# A minibinder against papillomavirus protein E6

## The starting design

The starting design was a 65-residue helical minibinder lying against protein E6 of Dyoomikronpapillomavirus 1. All structures and binding outcomes described here were predicted by computation, not measured.

Target sequence: MDFPTSIEGLCSELGIVAWHLQLNCIFCTCHLDIGDLCAFMHNGLKLKWIKSFPYAACHRCTLLQARVLAWRHQTRAAYAVTVEEDCGQPLGNIQIRCVVCTAILRPEDKLRHREHHRRFILAAGYWRGRCGHCWNTAL

Starting binder sequence: MSLSEALKLFKKLLDSGSSSSDTAFVLEIIMDIIEKDPDISKEERKAVEKIFERPEDPFFDFIEQ

Here is the predicted structure of the unmutated complex.
Amino acid sequence: MDFPTSIEGLCSELGIVAWHLQLNCIFCTCHLDIGDLCAFMHNGLKLKWIKSFPYAACHRCTLLQARVLAWRHQTRAAYAVTVEEDCGQPLGNIQIRCVVCTAILRPEDKLRHREHHRRFILAAGYWRGRCGHCWNTAL
Amino acid sequence: MSLSEALKLFKKLLDSGSSSSDTAFVLEIIMDIIEKDPDISKEERKAVEKIFERPEDPFFDFIEQ
Repeated sequence: MDFPTSIEGLCSELGIVAWHLQLNCIFCTCHLDIGDLCAFMHNGLKLKWIKSFPYAACHRCTLLQARVLAWRHQTRAAYAVTVEEDCGQPLGNIQIRCVVCTAILRPEDKLRHREHHRRFILAAGYWRGRCGHCWNTAL
Repeated sequence: MSLSEALKLFKKLLDSGSSSSDTAFVLEIIMDIIEKDPDISKEERKAVEKIFERPEDPFFDFIEQ
């Protein structure tokens, strides 16, 4: 029995559209509204299945948990060249999430770090950066 | 509200089985305090980390490690 890890996959399996999907946030227990569902999908987050029941994270809790992760697990910062050396791959091939909102960085977001000499942050074993929306967000 | 007061409230909410929405709100207050205070002590940091005692954090499951 396969459990889809995306909202898109779950909707396809159930034969429904996203705004009919009833998901609860695992952190605050609130129902995800359409904005929460859209943010979850946009950020490429994966559903958590507990005893054959799917849970997600609302946008507020996603942002809050990203702050907790950075505070608990941030260990170092490094420029793109060091990130590439550490991962053994060119920057374009490394999946990097935004430290603020968890969005997966686009190629232009990664390039912006290089062009502005802005460091990436190592947290919990993965390099994080800033998406365009969060580029100037204080943290 | 002081960090000590916020941590006490957070633990009280967890122990009482209160709404997870209230628990999330108090956690947000805690994060606001510790992010804005450059002088938190080693003891204060340890106290905050203790509220995350659970070995697994479900957040990693959402972001794929």

The binder's helix 2 ran along the target helix bearing Arg60, Leu64, Arg67, Val68 and Trp71, pairing acidic side chains with the arginines and nonpolar ones with the rest. Helix 3 also met Trp71, then presented the binder's Phe59, Phe60 and Phe62 to the neighbouring surface. A short tail reached the target's Lys46 and Tyr126.

Each trial mutated the best design so far, called the reference, and was compared with it. All mutations were in the binder.

## Helix 2 and the target's Cys28 loop

In trial 1, S20P gave a predicted gain in affinity. Ser20, early in helix 2, had rested against the target's Cys28, and proline extended the contact to Thr29. Its ring offers nonpolar surface and is well tolerated at the beginning of a helix, which may explain the gain. The binder's Ile63 also gained a backbone hydrogen bond to the target's Arg97. This variant became the reference.

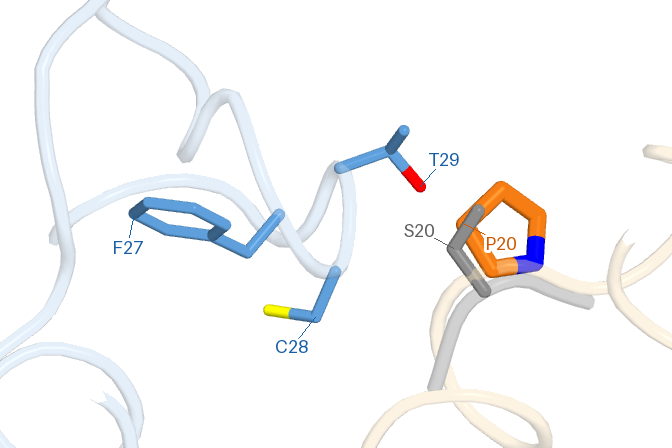
S20P beside the target's Phe27, Cys28 and Thr29, with the old side chain gray, the new one orange and target residues blue. In every panel, a dashed line is a polar contact in that particular model; only those that persist from model to model count as bonds in the text.

Trial 2 evaluated S21K, and the resulting binder was predicted to be about as tight as the reference. Serine had only grazed the target's Cys28 and Cys30, whereas lysine lay against Cys30. A flexible side chain at the rim apparently added little, and the mutation was not kept.

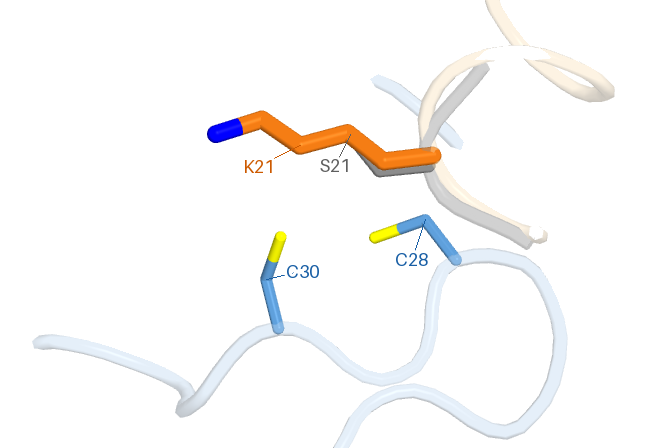
S21K with the target's Cys28 and Cys30.

## The acidic face of helix 2 and helix 3 alongside it

Together, A24P and D32R sharply lowered predicted affinity in trial 3. Ala24 had sat lightly against the target's Cys28, Cys61 and Leu64, and Asp32 had formed a salt bridge with its Arg67. The variant could not be placed reliably on the target. Proline deeper in a helix disrupts backbone hydrogen bonding, and arginine would repel Arg67, so either could have been responsible.

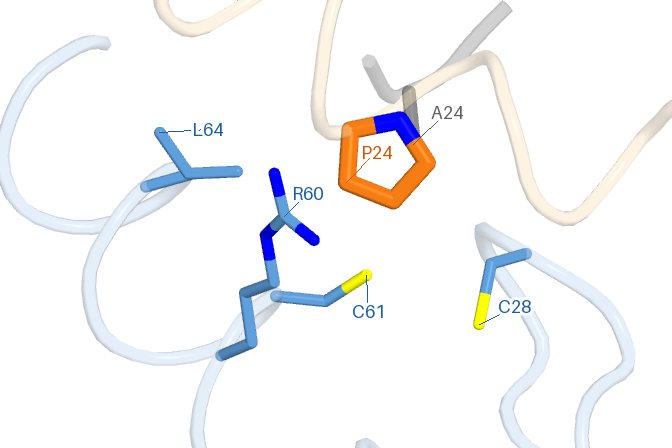
A24P with the target's Cys28, Arg60, Cys61 and Leu64.

In trial 4, the variant with E28A and D32L was set against the reference, and its predicted binding was far inferior. Glu28 had paired with the target's Arg60 and Arg67 while leaning on Leu64, and Asp32 had also paired with Arg67. No dependable complex emerged, plausibly because neither nonpolar replacement could balance these positive charges.

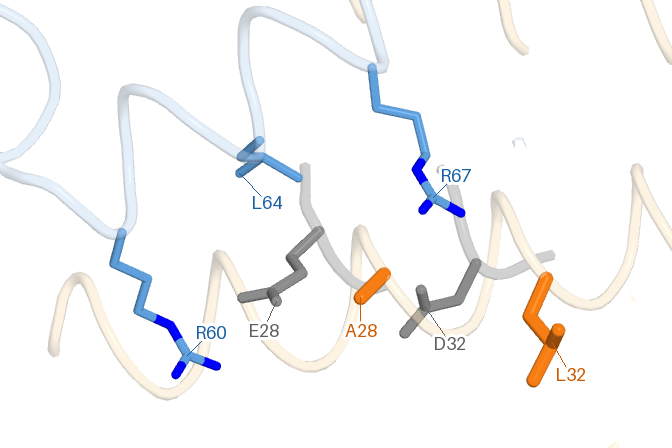
E28A and D32L with the target's Arg60, Leu64 and Arg67.

Trial 5 combined E35S with F59N, for a large predicted loss of affinity. Glu35 had been another partner of the target's Arg67, while Phe59, in helix 3, had nestled among its Phe27, Thr62, Gln65, Ala66, Leu69 and Thr102. The variant's position was uncertain. It had given up both a charge and an aromatic ring, whose costs this trial could not separate.

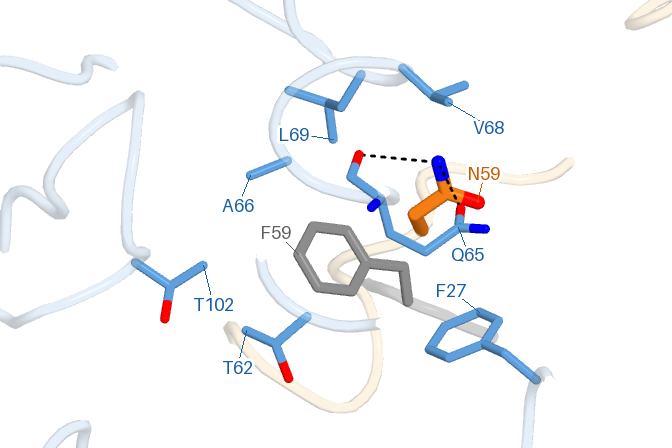
F59N with the target's Phe27, Thr62, Gln65, Ala66, Val68, Leu69 and Thr102.

E28D and R45E, evaluated in trial 6, made a much looser binder in the prediction. Aspartate kept the charge of Glu28 with less reach toward the target's arginines. Glutamate replaced an arginine in helix 3 that had lain against the target's Trp71, and aromatic faces generally favor cations over anions. Without a credible binding arrangement, both explanations remained tentative.

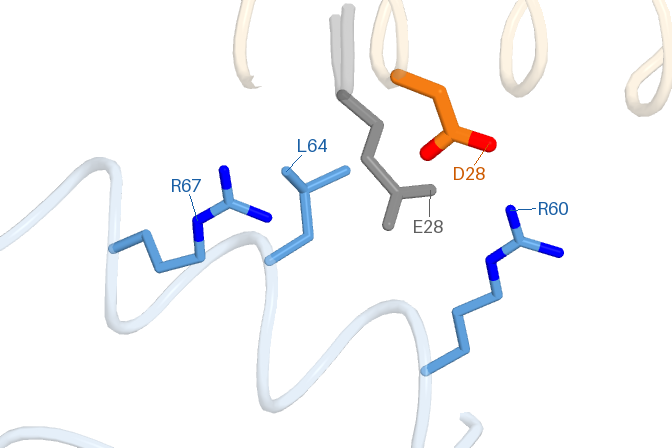
E28D with the target's Arg60, Leu64 and Arg67, the variant laid onto the earlier design's pose.

## The later turns of helix 3

In trial 7, P55G and P58H together raised predicted affinity. Pro55 had made no lasting contact, and glycine only brushed the target's Phe27 and Gln65. Pro58 had touched Phe27, whereas histidine lay against Ile26, Phe27 and Lys48 and hydrogen-bonded to the lysine. A polar aromatic ring suits such a mixed surface, although removing the prolines may also have let the backbone settle. The binder's Glu49 gained a salt bridge to the target's Arg72, while its Phe52 lost some packing. Both mutations entered the reference.

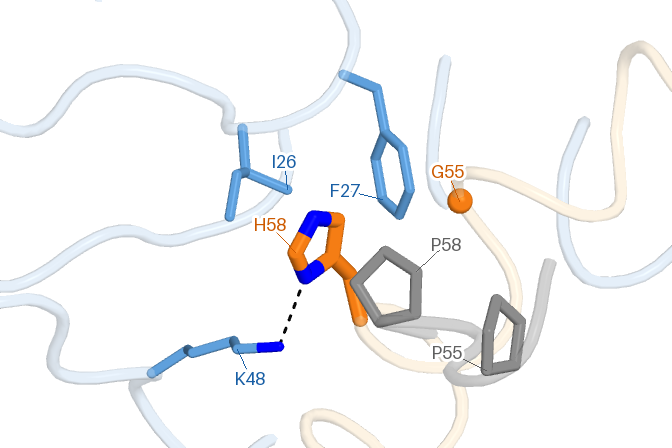
P58H and P55G with the target's Ile26, Phe27 and Lys48.

Compared with this new reference, the E56D variant of trial 8 showed inferior predicted binding. Aspartate preserved the salt bridge to the target's Arg72 and the hydrogen bond to His73, but no longer packed against the histidine. Glutamate's extra methylene therefore seemed to matter.

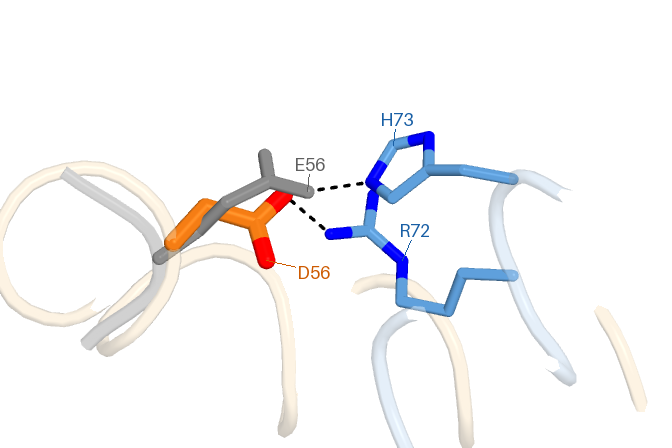
E56D with the target's Arg72 and His73.

Trial 9 paired E56S with F60R and gave a predicted loss of affinity. Serine hydrogen-bonded to the target's Arg72 but lacked the salt bridge and the His73 contacts. The new Arg60 of the binder reached His73 and stayed against Ala124, yet gave up the phenylalanine's contact with Leu69. The new hydrogen bonds apparently did not repay the lost charge pairing and nonpolar packing.

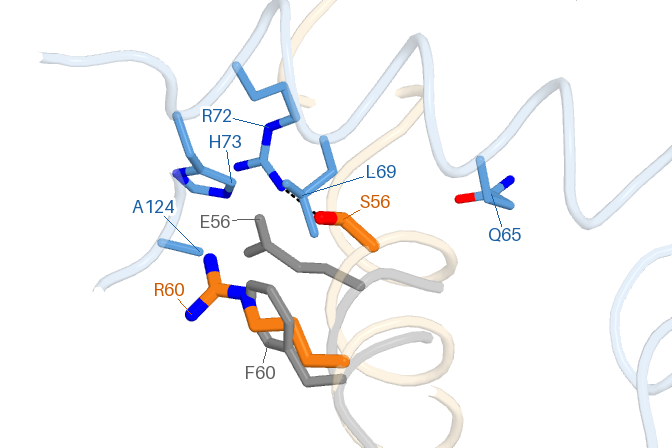
E56S and F60R with the target's Gln65, Leu69, Arg72, His73 and Ala124.

## The rim and the nonpolar centre

Trial 10 evaluated S21K on the current reference, and the binder was expected to be about equally tight. Serine here just reached the target's Arg60, and lysine again settled against Cys30 without evident benefit. Ser21 stayed.

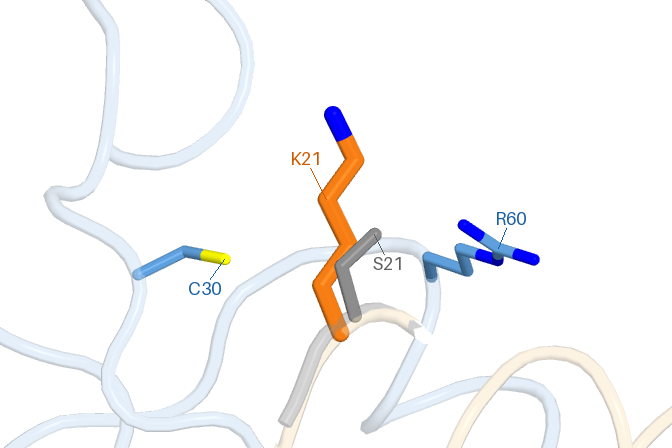
S21K with the target's Cys30 and Arg60.

M31F with I40W greatly lowered predicted affinity in trial 11. Met31, in helix 2, had fitted among the target's Leu64, Arg67, Val68 and Trp71, and phenylalanine kept these contacts except Leu64. Tryptophan, in the following loop, touched Trp71 as Ile40 had. The bulky rings may have fitted less well, but the modest contact changes did not explain so large a loss.

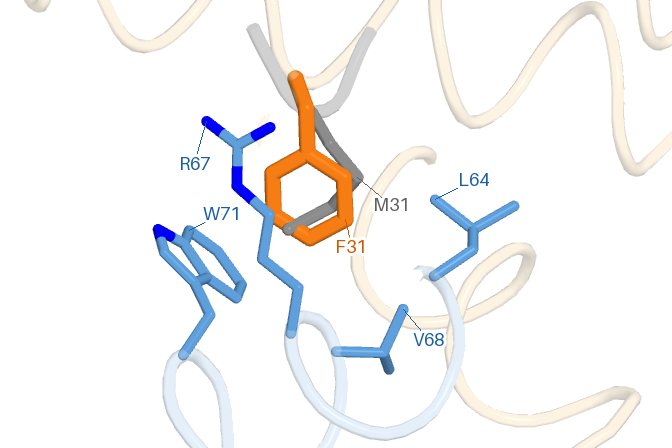
M31F with the target's Leu64, Arg67, Val68 and Trp71.

When F59N alone was set against the reference in trial 12, its modelled binding was inferior. Phe59 had been seated against the target's Gln65, Ala66, Leu69 and Thr102, whereas asparagine merely skimmed Phe27. The small polar side chain probably left this hollow unfilled.

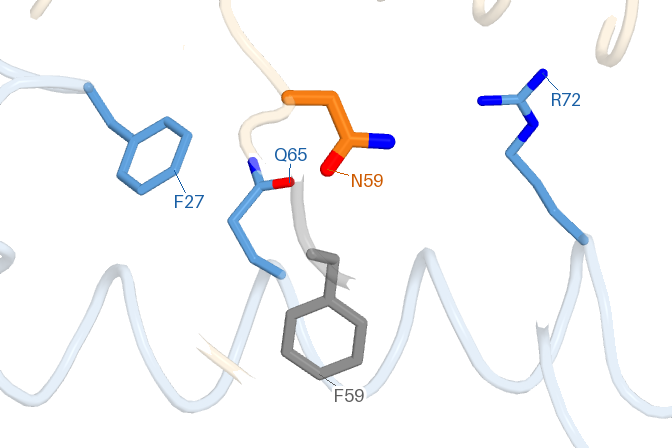
F59N with the target's Phe27, Gln65 and Arg72, the old binder laid onto the new pose.

## The C-terminal tail and the main helical contacts

Trial 13, with E28T and Q65G, produced a predicted loss of affinity. Threonine scarcely reached the target's Arg67 and gave up the Arg60 salt bridge and Leu64 packing. The binder's terminal Gln65 had lain on the target's Tyr126 and hydrogen-bonded to Arg128, whereas glycine only grazed Lys46. The binder's Glu64 moved over to Tyr126 and Arg128, apparently without making up the difference.

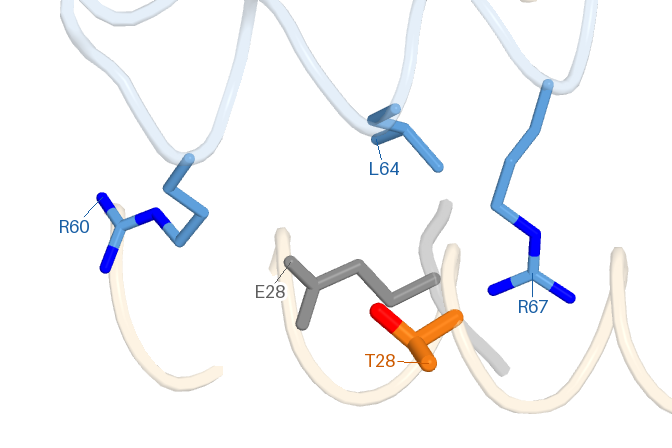
E28T with the target's Arg60, Leu64 and Arg67.

Trial 14 evaluated M31R, which yielded a far looser binder in the prediction. Of methionine's partners on the target, arginine retained only Trp71. The binder shifted, separating its Pro20 from the target's Cys28 and its Glu28 from Arg60. A positive charge was probably ill suited to a nonpolar site beside Arg67.

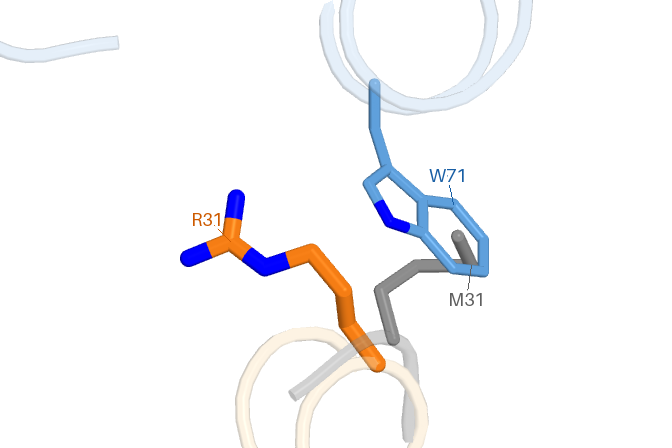
M31R with the target's Trp71, the old binder laid onto the new pose.

In trial 15, Q65D lowered predicted affinity. Aspartate formed a salt bridge with the target's Lys46 but abandoned Tyr126 and Arg128. An ion pair at a mobile chain end was seemingly worth less than glutamine's packing and hydrogen bond.

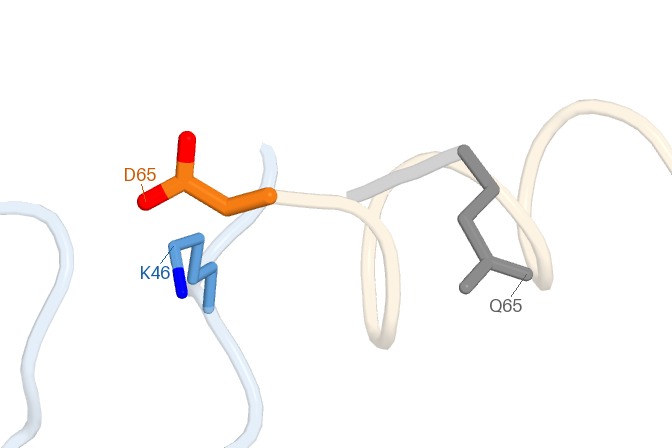
Q65D with the target's Lys46, the old binder laid onto the new pose.

Against the reference, the M31Q and F52Q variant of trial 16 had far inferior predicted binding. Met31 and Phe52 had both covered the target's Val68, from helices 2 and 3 respectively. The variant found no convincing placement, consistent with polar amides being poor substitutes on this nonpolar patch.

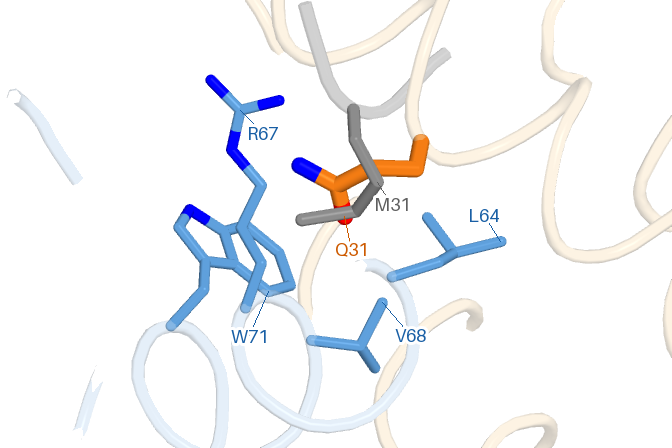
M31Q with the target's Leu64, Arg67, Val68 and Trp71.

## Along helices 2 and 3

Trial 17 combined A24T with D61E for a predicted gain in affinity. Ala24 had hardly reached the target's Arg60, whereas the larger threonine packed against Cys28. Glu61 kept aspartate's salt bridge to the target's Lys48, though not its packing. The binder's Ser21 gained a backbone hydrogen bond with Cys28, and its Glu28 regained Arg67. Closer seating of helix 2 was a plausible cause, but neither mutation was tested alone. Both entered the reference.

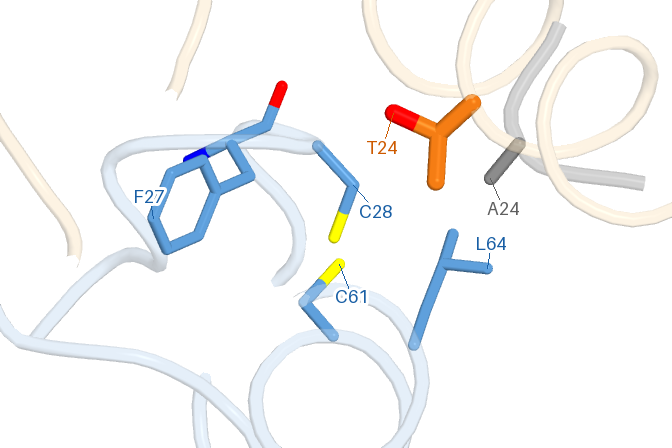
A24T with the target's Phe27, Cys28, Cys61 and Leu64.

Trial 18 evaluated E28D with F59W, and the binder was predicted to be much looser. Aspartate held the target's Arg60 but lost Arg67 and Leu64. Tryptophan added contacts with the target's Phe27 and Thr62 while losing Leu69, and the binder's Gln65 let go of Arg128. Too short an acid, too large a ring, or both could have accounted for the result.

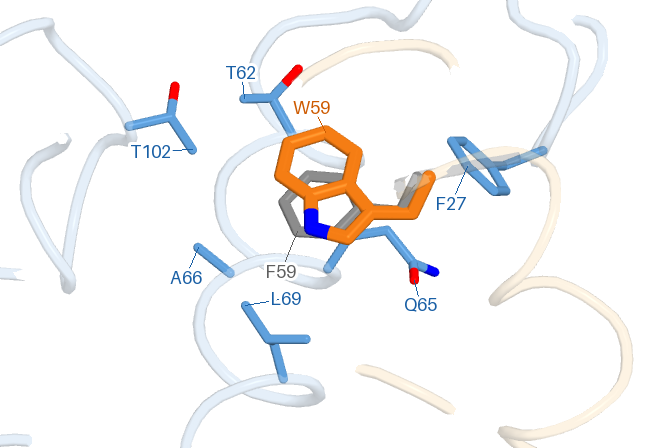
F59W with the target's Phe27, Thr62, Gln65, Ala66, Leu69 and Thr102.

## What the target asks of a binder

The best design was that of trial 17. It carried S20P, A24T, P55G, P58H and D61E, and was predicted to bind far better than the starting design, with a confidently modelled interface.

Final binder sequence: MSLSEALKLFKKLLDSGSSPSDTTFVLEIIMDIIEKDPDISKEERKAVEKIFERGEDHFFEFIEQ

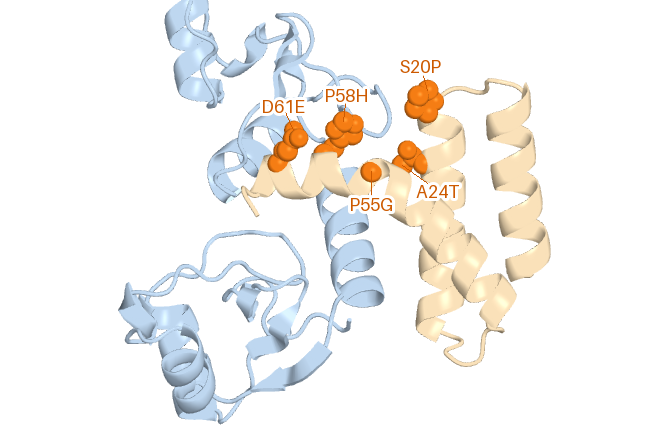
The final complex, with the target pale blue, the binder pale orange and side chains that differ from the start as orange spheres.

The predictions favored a nonpolar centre, with the binder's Met31 against the target's Leu64, Val68 and Trp71, and its Phe59 beside Ala66 and Leu69. The binder's Phe52 and Phe60 extended this surface. Its Phe62 also made broad contact but was never varied.

Around that centre, they favored acids facing the target's basic residues: Glu28, Asp32 and Glu35 toward Arg60 and Arg67, Glu56 toward Arg72, and Glu61 toward Lys48. Only position 56 was tested alone, and there the longer glutamate was preferred. At the edges, the favored binder had Pro20 and Thr24 against the target's Cys28 loop, His58 (introduced with Gly55) beside Phe27 and Lys48, and a terminal glutamine reaching Tyr126 and Arg128.

The clearest changes to avoid, by these predictions, were arginine at binder position 31, asparagine at 59, and aspartate at 56 or 65. Shortening or removing the acids of helix 2, and enlarging the central side chains, were also disfavored, though only in combination with other mutations.